# Edits at the interface of a minibinder and a DUF2625 family protein

A tryptophan, set in a helix among leucine and valine side chains, marks the binding site on this DUF2625 family protein from Gammaproteobacteria. The site extends across neighbouring helices to the edge of a β-sheet. All structures here were computed, and every verdict on binding was drawn from them without any measurement.

Target sequence: STSKTPSYTKSVSWQHHLGALVYGSGGLLIDNGWLRIAGSGHPRLPRDPVSWTQRPEFAGVRALPIADDVAGGIFALNGGDLGEDTGCVYYFAPDTLNWESLEVGYSEFLQWALSGDLDTFYENVRWQQWREDVIKLSATEAFTFYPFLWVQSEEAKTRKVISLTELWEMQYQMKETFTQ

Starting minibinder, 64 residues: MKLTRKEKIKKSLKSNSDENKEKVKKLIDLIDTSEEFDPEVIAKTIEILREIKEVGRVDIIEIL

Computed backbone of the complex, before any changes:
């Protein structure tokens, strides 16, 4: 368990599951760049799980972010603070602004990302021309939607490109408001 | 009735229809048996990812 090591927040117990991908690459861009799996840090994908977990959103939180998507979702390995099932991948859902367990580990997550049915997972957020729009993004960009994904609305959504970190900050601020 | 995200992933993982499944399984088996940062395991992982890239969904960001 990640909770039994002295350096748990940067836990050694996760290193050998991630090590080959993180040490061997700058990361993966999946499905035209829709889903980004973090590697060792590279100009094309300038984030790695170790530095990412040190961002304010994860300060004091036993979790290791491993991937994100262009709709503002974040995938993280749970070290105990996202929920009870330690070692499972959790998803920060942009439509609820909450963490939810996917009840799979890193290997199953990677299998799904590489060969699984992403269209069904993302069916409520993908649009007709998403491939053409997404391929133009850098991995430091994402889409903000209007009406926002966390707002119940029947209006057709429009989208704008936004800095990924600005989107995360906006989502974090909105989460704080809704949890009050 | 809509499937939850965890149900969508689990349903996807039970599918037997993907031609990339053997390459991805090979990669997963390699990662699951890796105990250390072994240069040979890293190199093999990258080789498998390049094979997966050829079928059009995955772009690996390579480092020198």
């Amino acid at each position: 368990s990640t909770s039994k090591t002295p350096s748990y927040t940067k836990s050694v117990s996760w290193q050998h599951h991630l090590g080959a991908l993180v040490y061997g690459s700058g990361g993966l861009l999946i499905d035209n760049g829709w889903l980004r799996i973090a590697g060792s840090g590279h100009p094309r994908l300038p984030r790695d799980p170790v530095s990412w977990t040190q961002r304010p959103e994860f300060a004091g939180v036993r979790a290791l972010p491993i991937a994100d998507d262009v709709a503002g979702g974040i995938f993280a390995l749970n070290g105990g603070d996202l929920g009870e099932d330690t070692g499972c991948v959790y998803y920060f859902a942009p439509d609820t602004l909450n963490w939810e367990s996917l009840e799979v580990g890193y290997s199953e997550f990677l299998q799904w990302a590489l060969s699984g049915d992403l269209d069904t997972f993302y069916e409520n957020v993908r649009w007709q021309q998403w491939r053409e729009d997404v391929i133009k993004l850098s991995a430091t960009e994402a889409f903000t939607f209007y009406p926002f994904l966390w707002v119940q609305s029947e209006e057709a959504k429009t989208r704008k490109v936004i800095s990924l970190t600005e989107l995360w900050e906006m989502q974090y601020q909105m989460k704080e408001t809704f949890t009050q | 009735m809509k499937l939850t995200r965890k149900e969508k992933i689990k349903k996807s993982l039970k599918s037997n229809s993907d031609e990339n499944k053997e390459k991805v399984k090979k990669l997963i088996d390699l990662i699951d048996t890796s105990e250390e940062f072994d240069p040979e395991v890293i190199a093999k992982t990258i080789e498998i990812l390049r094979e997966i890239k050829e079928v059009g969904r995955v772009d690996i960001i390579e480092i020198l």

In the starting model, the binder's first helix covered that tryptophan, target W112. Its second helix lay along target S107 to S115, its third faced target A20 and G24, and its C-terminal strand paired with the target's sheet. Each round edited the current lead, the best design up to that point.

## 1. N16->S/I46->M

Binder N16, in a loop, had no lasting contact with the target, while I46 in the third helix rested on target G24. The pair was expected to enhance affinity and was carried forward. M46 reached target S25 as well as G24, although binder I60 lost S25. As S16 stayed clear of the target, the longer, flexible methionine was the likelier contributor.

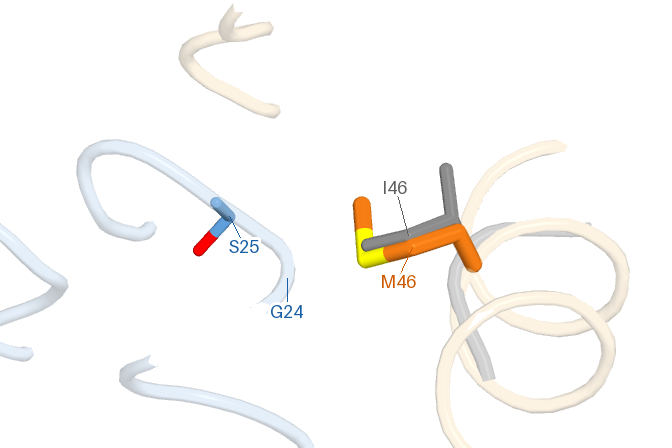
I46->M beside target G24 and S25, with the old side chain gray, the new one orange and target residues blue. Here and below, any dashes link polar atoms that lie close in one sampled model; the discussion ignores those that don't recur across predictions.

## 2. R5->L/D32->L/T45->K/D59->A

In the binder's helices, R5 formed salt bridges with target D95 and E100, D32 hydrogen-bonded to target S107, and T45 touched target A20. Strand residue D59 paired with the backbone of target L29 and formed a salt bridge with R44. These edits were expected to reduce affinity greatly. All those interactions disappeared and the binder shifted, plausibly because uncharged side chains could not replace the ion pairs.

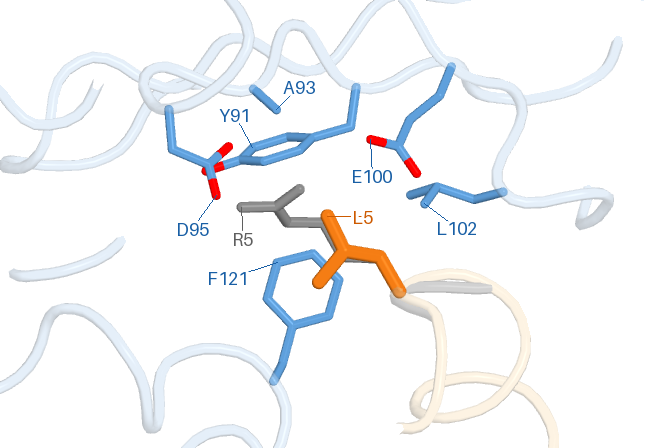
R5->L among target Y91, D95, E100 and F121.

## 3. I31->L/R57->D

Binder I31, in the second helix, touched target H17. Loop residue R57 paired with the backbone of target D31 and hydrogen-bonded to that of W112, A113 and G116. Predicted affinity hardly moved, and the current lead stayed. L31 only grazed the target. D57 kept the backbone pairing and traded the other hydrogen bonds for ones to target N32, despite the like charge of target D31 nearby.

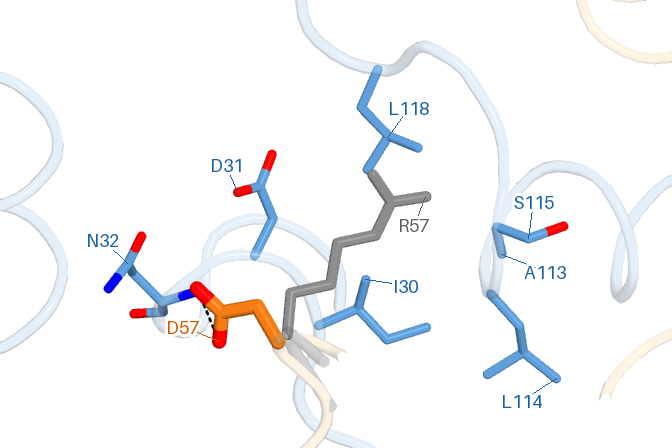
R57->D near target I30, D31 and N32.

## 4. I9->V/R57->D

The same loop edit was combined with one at binder I9, which nestled against target L102, V104, W112 and F121. Affinity was expected to remain about the same, and neither edit was kept. V9 lost only L102. D57 now lacked the bonds to target N32, suggesting that the retained backbone pairing mattered more than the side chain.

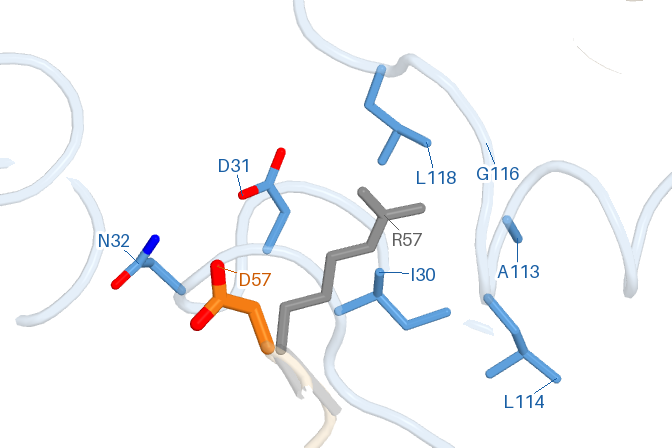
R57->D with target D31, N32, A113 and G116.

## 5. K6->E/I28->T/I31->K/E36->R

Binder K6, in the first helix, formed a salt bridge with target E103. Binder I28 lay against target S107 and L110, while I31 and E36 touched target H17 and H16, respectively. The combination was expected to reduce affinity. E6 placed a negative charge beside target E103, T28 and K31 made only faint contact, and R36 had no stable partner. Charge repulsion and looser packing of the second helix were both credible causes.

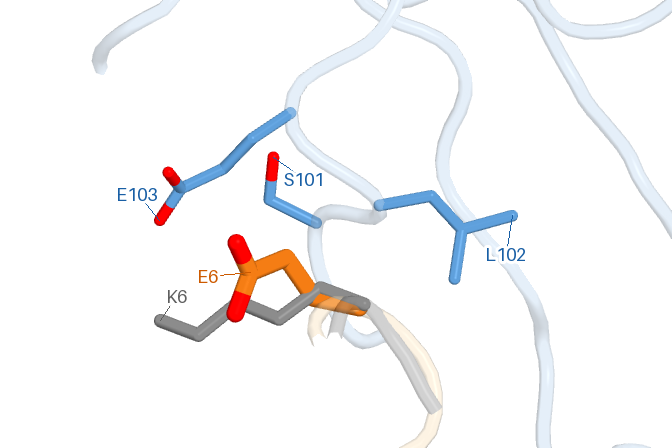
K6->E opposite target S101, L102 and E103.

## 6. R5->K/I31->V/D32->P/R57->K

Binder R5 engaged target D95 and E100, I31 and D32 met target H17 and S107, and R57 bonded to the target's backbone. A reduction in affinity was predicted. K5 preserved the salt bridges, V31 moved to target H16, and K57 kept much of its hydrogen bonding. P32 lost the bond to target S107 and, lacking a backbone amide hydrogen, may have disturbed the second helix, though its effect was not isolated.

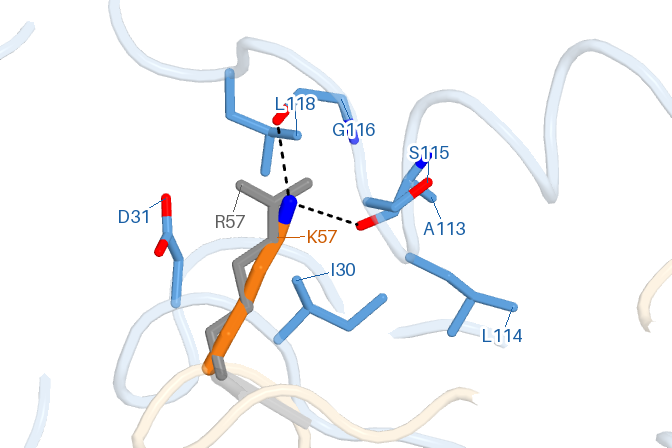
R57->K beside target I30, D31, A113 and G116.

## 7. I9->V/K23->L/F37->A/R57->D

Binder I9 sat against target W112 and its neighbours, and R57 beside target D31. K23 in the second helix had no steady partner, and loop residue F37 leaned on target Y23. Together the edits were expected to enhance affinity, and all four entered the current lead.

A37 settled against target G19 and A20, and binder N20 gained a hydrogen bond to the backbone of target L114. Since I9->V/R57->D had been neutral in round 4, the gain probably required one or both of the other edits. Alanine may have let the loop approach more closely, whereas L23, still off the interface, could have helped only indirectly.

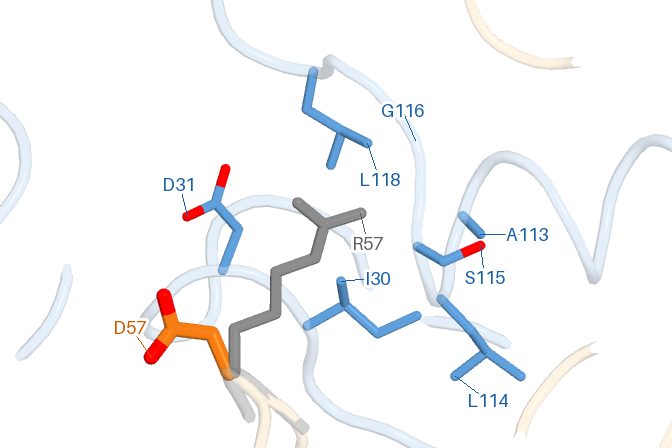
R57->D alongside target D31, L114 and S115.

## 8. V24->S/D59->E

Binder V24, in the second helix, was tucked against target Q111, L114 and S115, and D59 held target L29 and R44. Here the expected result was a large reduction in affinity. E59 retained both the backbone pairing and the salt bridge, but S24 merely brushed its neighbours. Lost hydrophobic packing was the simpler explanation, although a cost from the longer acid could not be excluded.

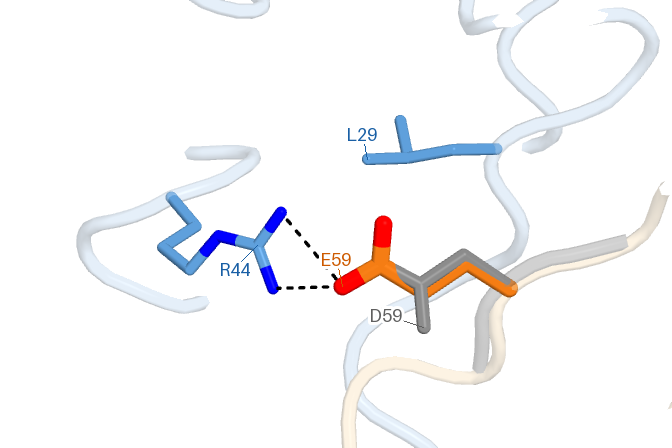
D59->E next to target L29 and R44.

## 9. M46->S/D59->I

Binder M46 covered target G24 and S25, while D59 tied the strand to target L29 and R44. Replacing both was expected to reduce affinity sharply. S46 lost touch with the target, I59 moved to target S115, and binder I60 and E62 took up backbone pairing with target D31 and L29. The strand had apparently slipped out of register, perhaps for want of the salt bridge.

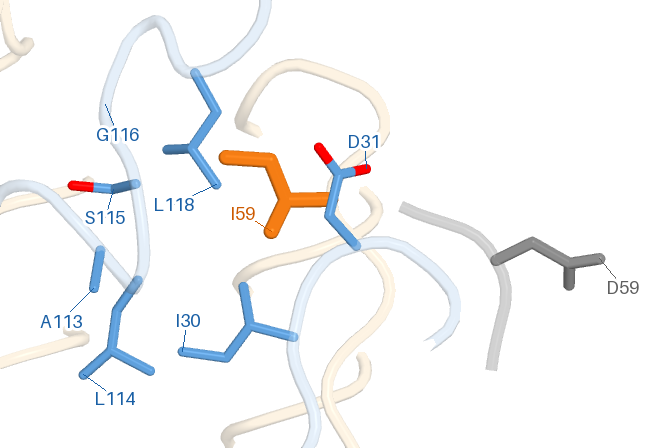
D59->I near target D31 and S115, with the earlier binder overlaid on the new pose.

## 10. I31->S/E35->I/D57->E/I61->M

Binder I31 touched target H17, E35 skimmed target H16, and D57 paired with target D31. In the strand, I61 bonded to the backbone of target G26 and G27 and fitted among L29, H42, R44 and L45. Predicted affinity fell steeply. The binder moved, I35 and E57 had no stable contacts, and M61 kept only a trace of contact with target L29. A β-branched isoleucine probably suited this strand position better, though four simultaneous edits obscured the cause.

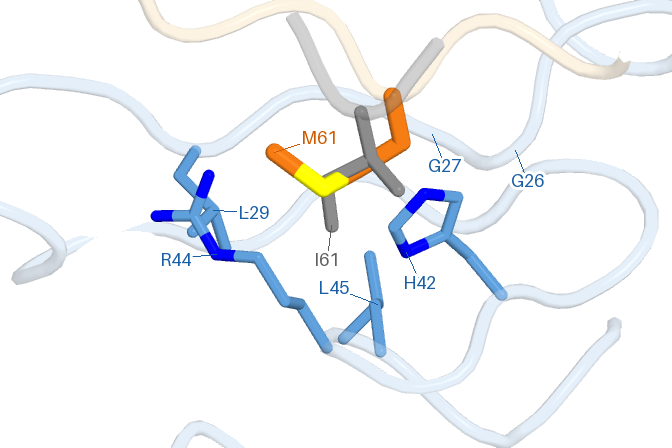
I61->M with target G26, G27, L29, H42, R44 and L45.

## 11. K6->T/I28->M

Binder K6 was paired with target E103, and I28 lay on target S107, L110 and Q111. These edits were expected to reduce affinity. M28 kept the same neighbours, while T6 exchanged the salt bridge for a hydrogen bond to the backbone of target S101. As in round 5, losing the positive charge may have been costly, though methionine could also have fitted less well.

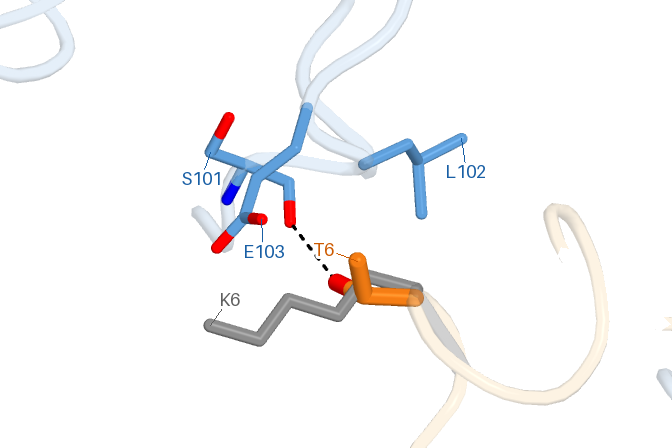
K6->T facing target S101, L102 and E103.

## 12. K2->L/K6->Q/E35->L/D59->N

Binder loop residues K2 and E35 lightly touched target N124 and H16, while K6 and D59 formed salt bridges with target E103 and R44. Lower affinity was expected for this variant. Q6 hydrogen-bonded to target E103, but the binder shifted and N59 left target L29 and R44 for the backbone around D31 and L114. Because asparagine resembles aspartate in shape, the move hinted that charge helped position the strand.

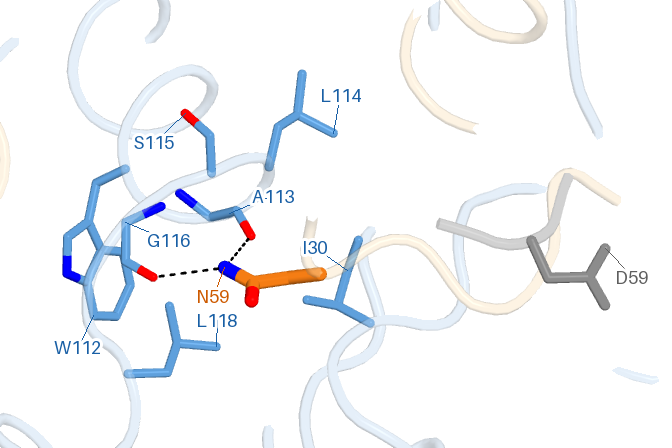
D59->N near target A113, L114 and G116, with the earlier binder overlaid on the new pose.

## 13. K2->H/L27->W/I28->W/D59->L

Binder K2 grazed target N124, and L27 grazed target L110 and L114. Binder I28 sat on the same target helix, and D59 held target L29 and R44. The set was expected to reduce affinity severely. In a displaced pose, W27 met target L110, W28 reached target V12 and H17, and L59 lay against target D31 and S115. Binder V24 lost target L114 and S115. Bulky rings may have pried the helices apart, compounding the missing salt bridge.

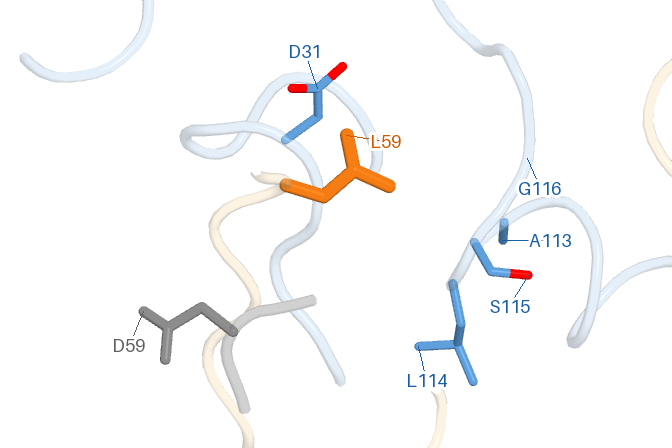
D59->L near target D31 and S115, with the earlier binder overlaid on the new pose.

## 14. N20->D/E62->A

Binder N20, in the second helix, hydrogen-bonded to the backbone of target L114, and E62, just beyond the strand, brushed target H42. The prediction was a large loss of affinity. D20 touched target S115 instead, and the binder shifted, changing its strand pairing even with D59 present. Aspartate cannot donate a side-chain hydrogen bond to a backbone carbonyl, which may explain part of the loss.

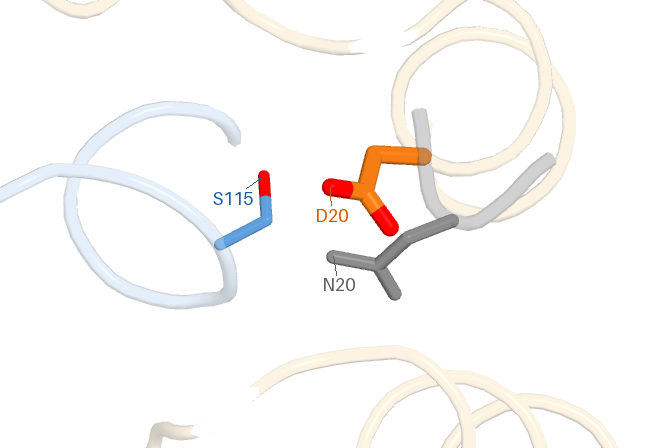
N20->D beside target S115, with the earlier binder overlaid on the new pose.

## 15. N20->I/E35->I

Binder N20 bonded to target L114, while E35 scarcely reached target H16. The two isoleucines were expected to reduce affinity. I35 gained packing and a backbone hydrogen bond with target H16, but I20 only rested on target S115. Both replacements of N20 thus removed the same hydrogen bond, consistent with a useful role for its amide.

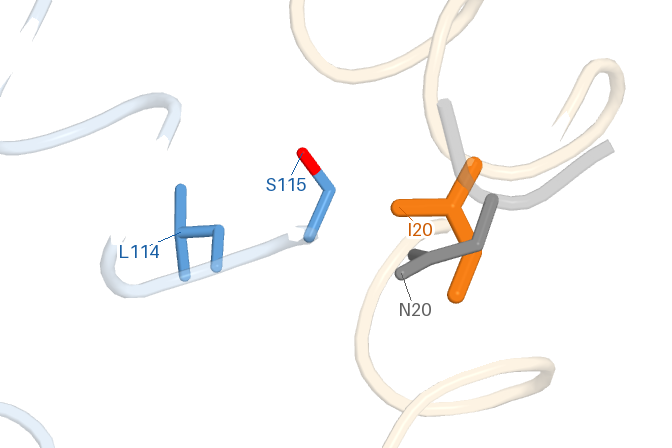
N20->I against target L114 and S115.

## What the target wants from a binder

The best design came from round 7 and carried I9->V/N16->S/K23->L/F37->A/I46->M/R57->D. It was expected to bind more tightly than the start, and its interface was modelled with confidence.

Final sequence: MKLTRKEKVKKSLKSSSDENKELVKKLIDLIDTSEEADPEVIAKTMEILREIKEVGDVDIIEIL

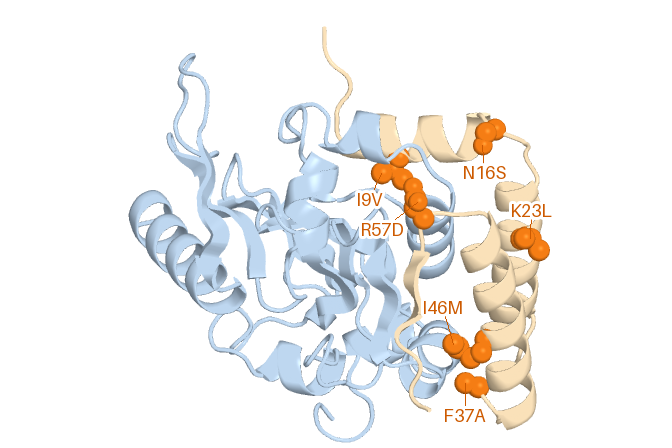
The final complex, with the target pale blue, the binder pale orange and side chains that differ from the start as orange spheres.

Although edits were always tried in groups, the predictions favored a consistent pattern. On the binder's first helix, they favored positive residues at 5 and 6 facing target D95, E100 and E103, with valine or isoleucine at 9 against target W112. The second helix did best with asparagine at 20, compact hydrophobic residues at 24 and 28, and aspartate at 32. Alanine at binder position 37 and methionine at 46 accompanied the gains, while 57 accepted arginine or aspartate.

On the binder's strand, the predictions favored aspartate at 59 beside target R44 and isoleucine at 61 beside target L29 and L45. They disfavored designs that removed the salt bridges, put small polar or very bulky residues at the second helix's packing positions, or changed the register of the strand.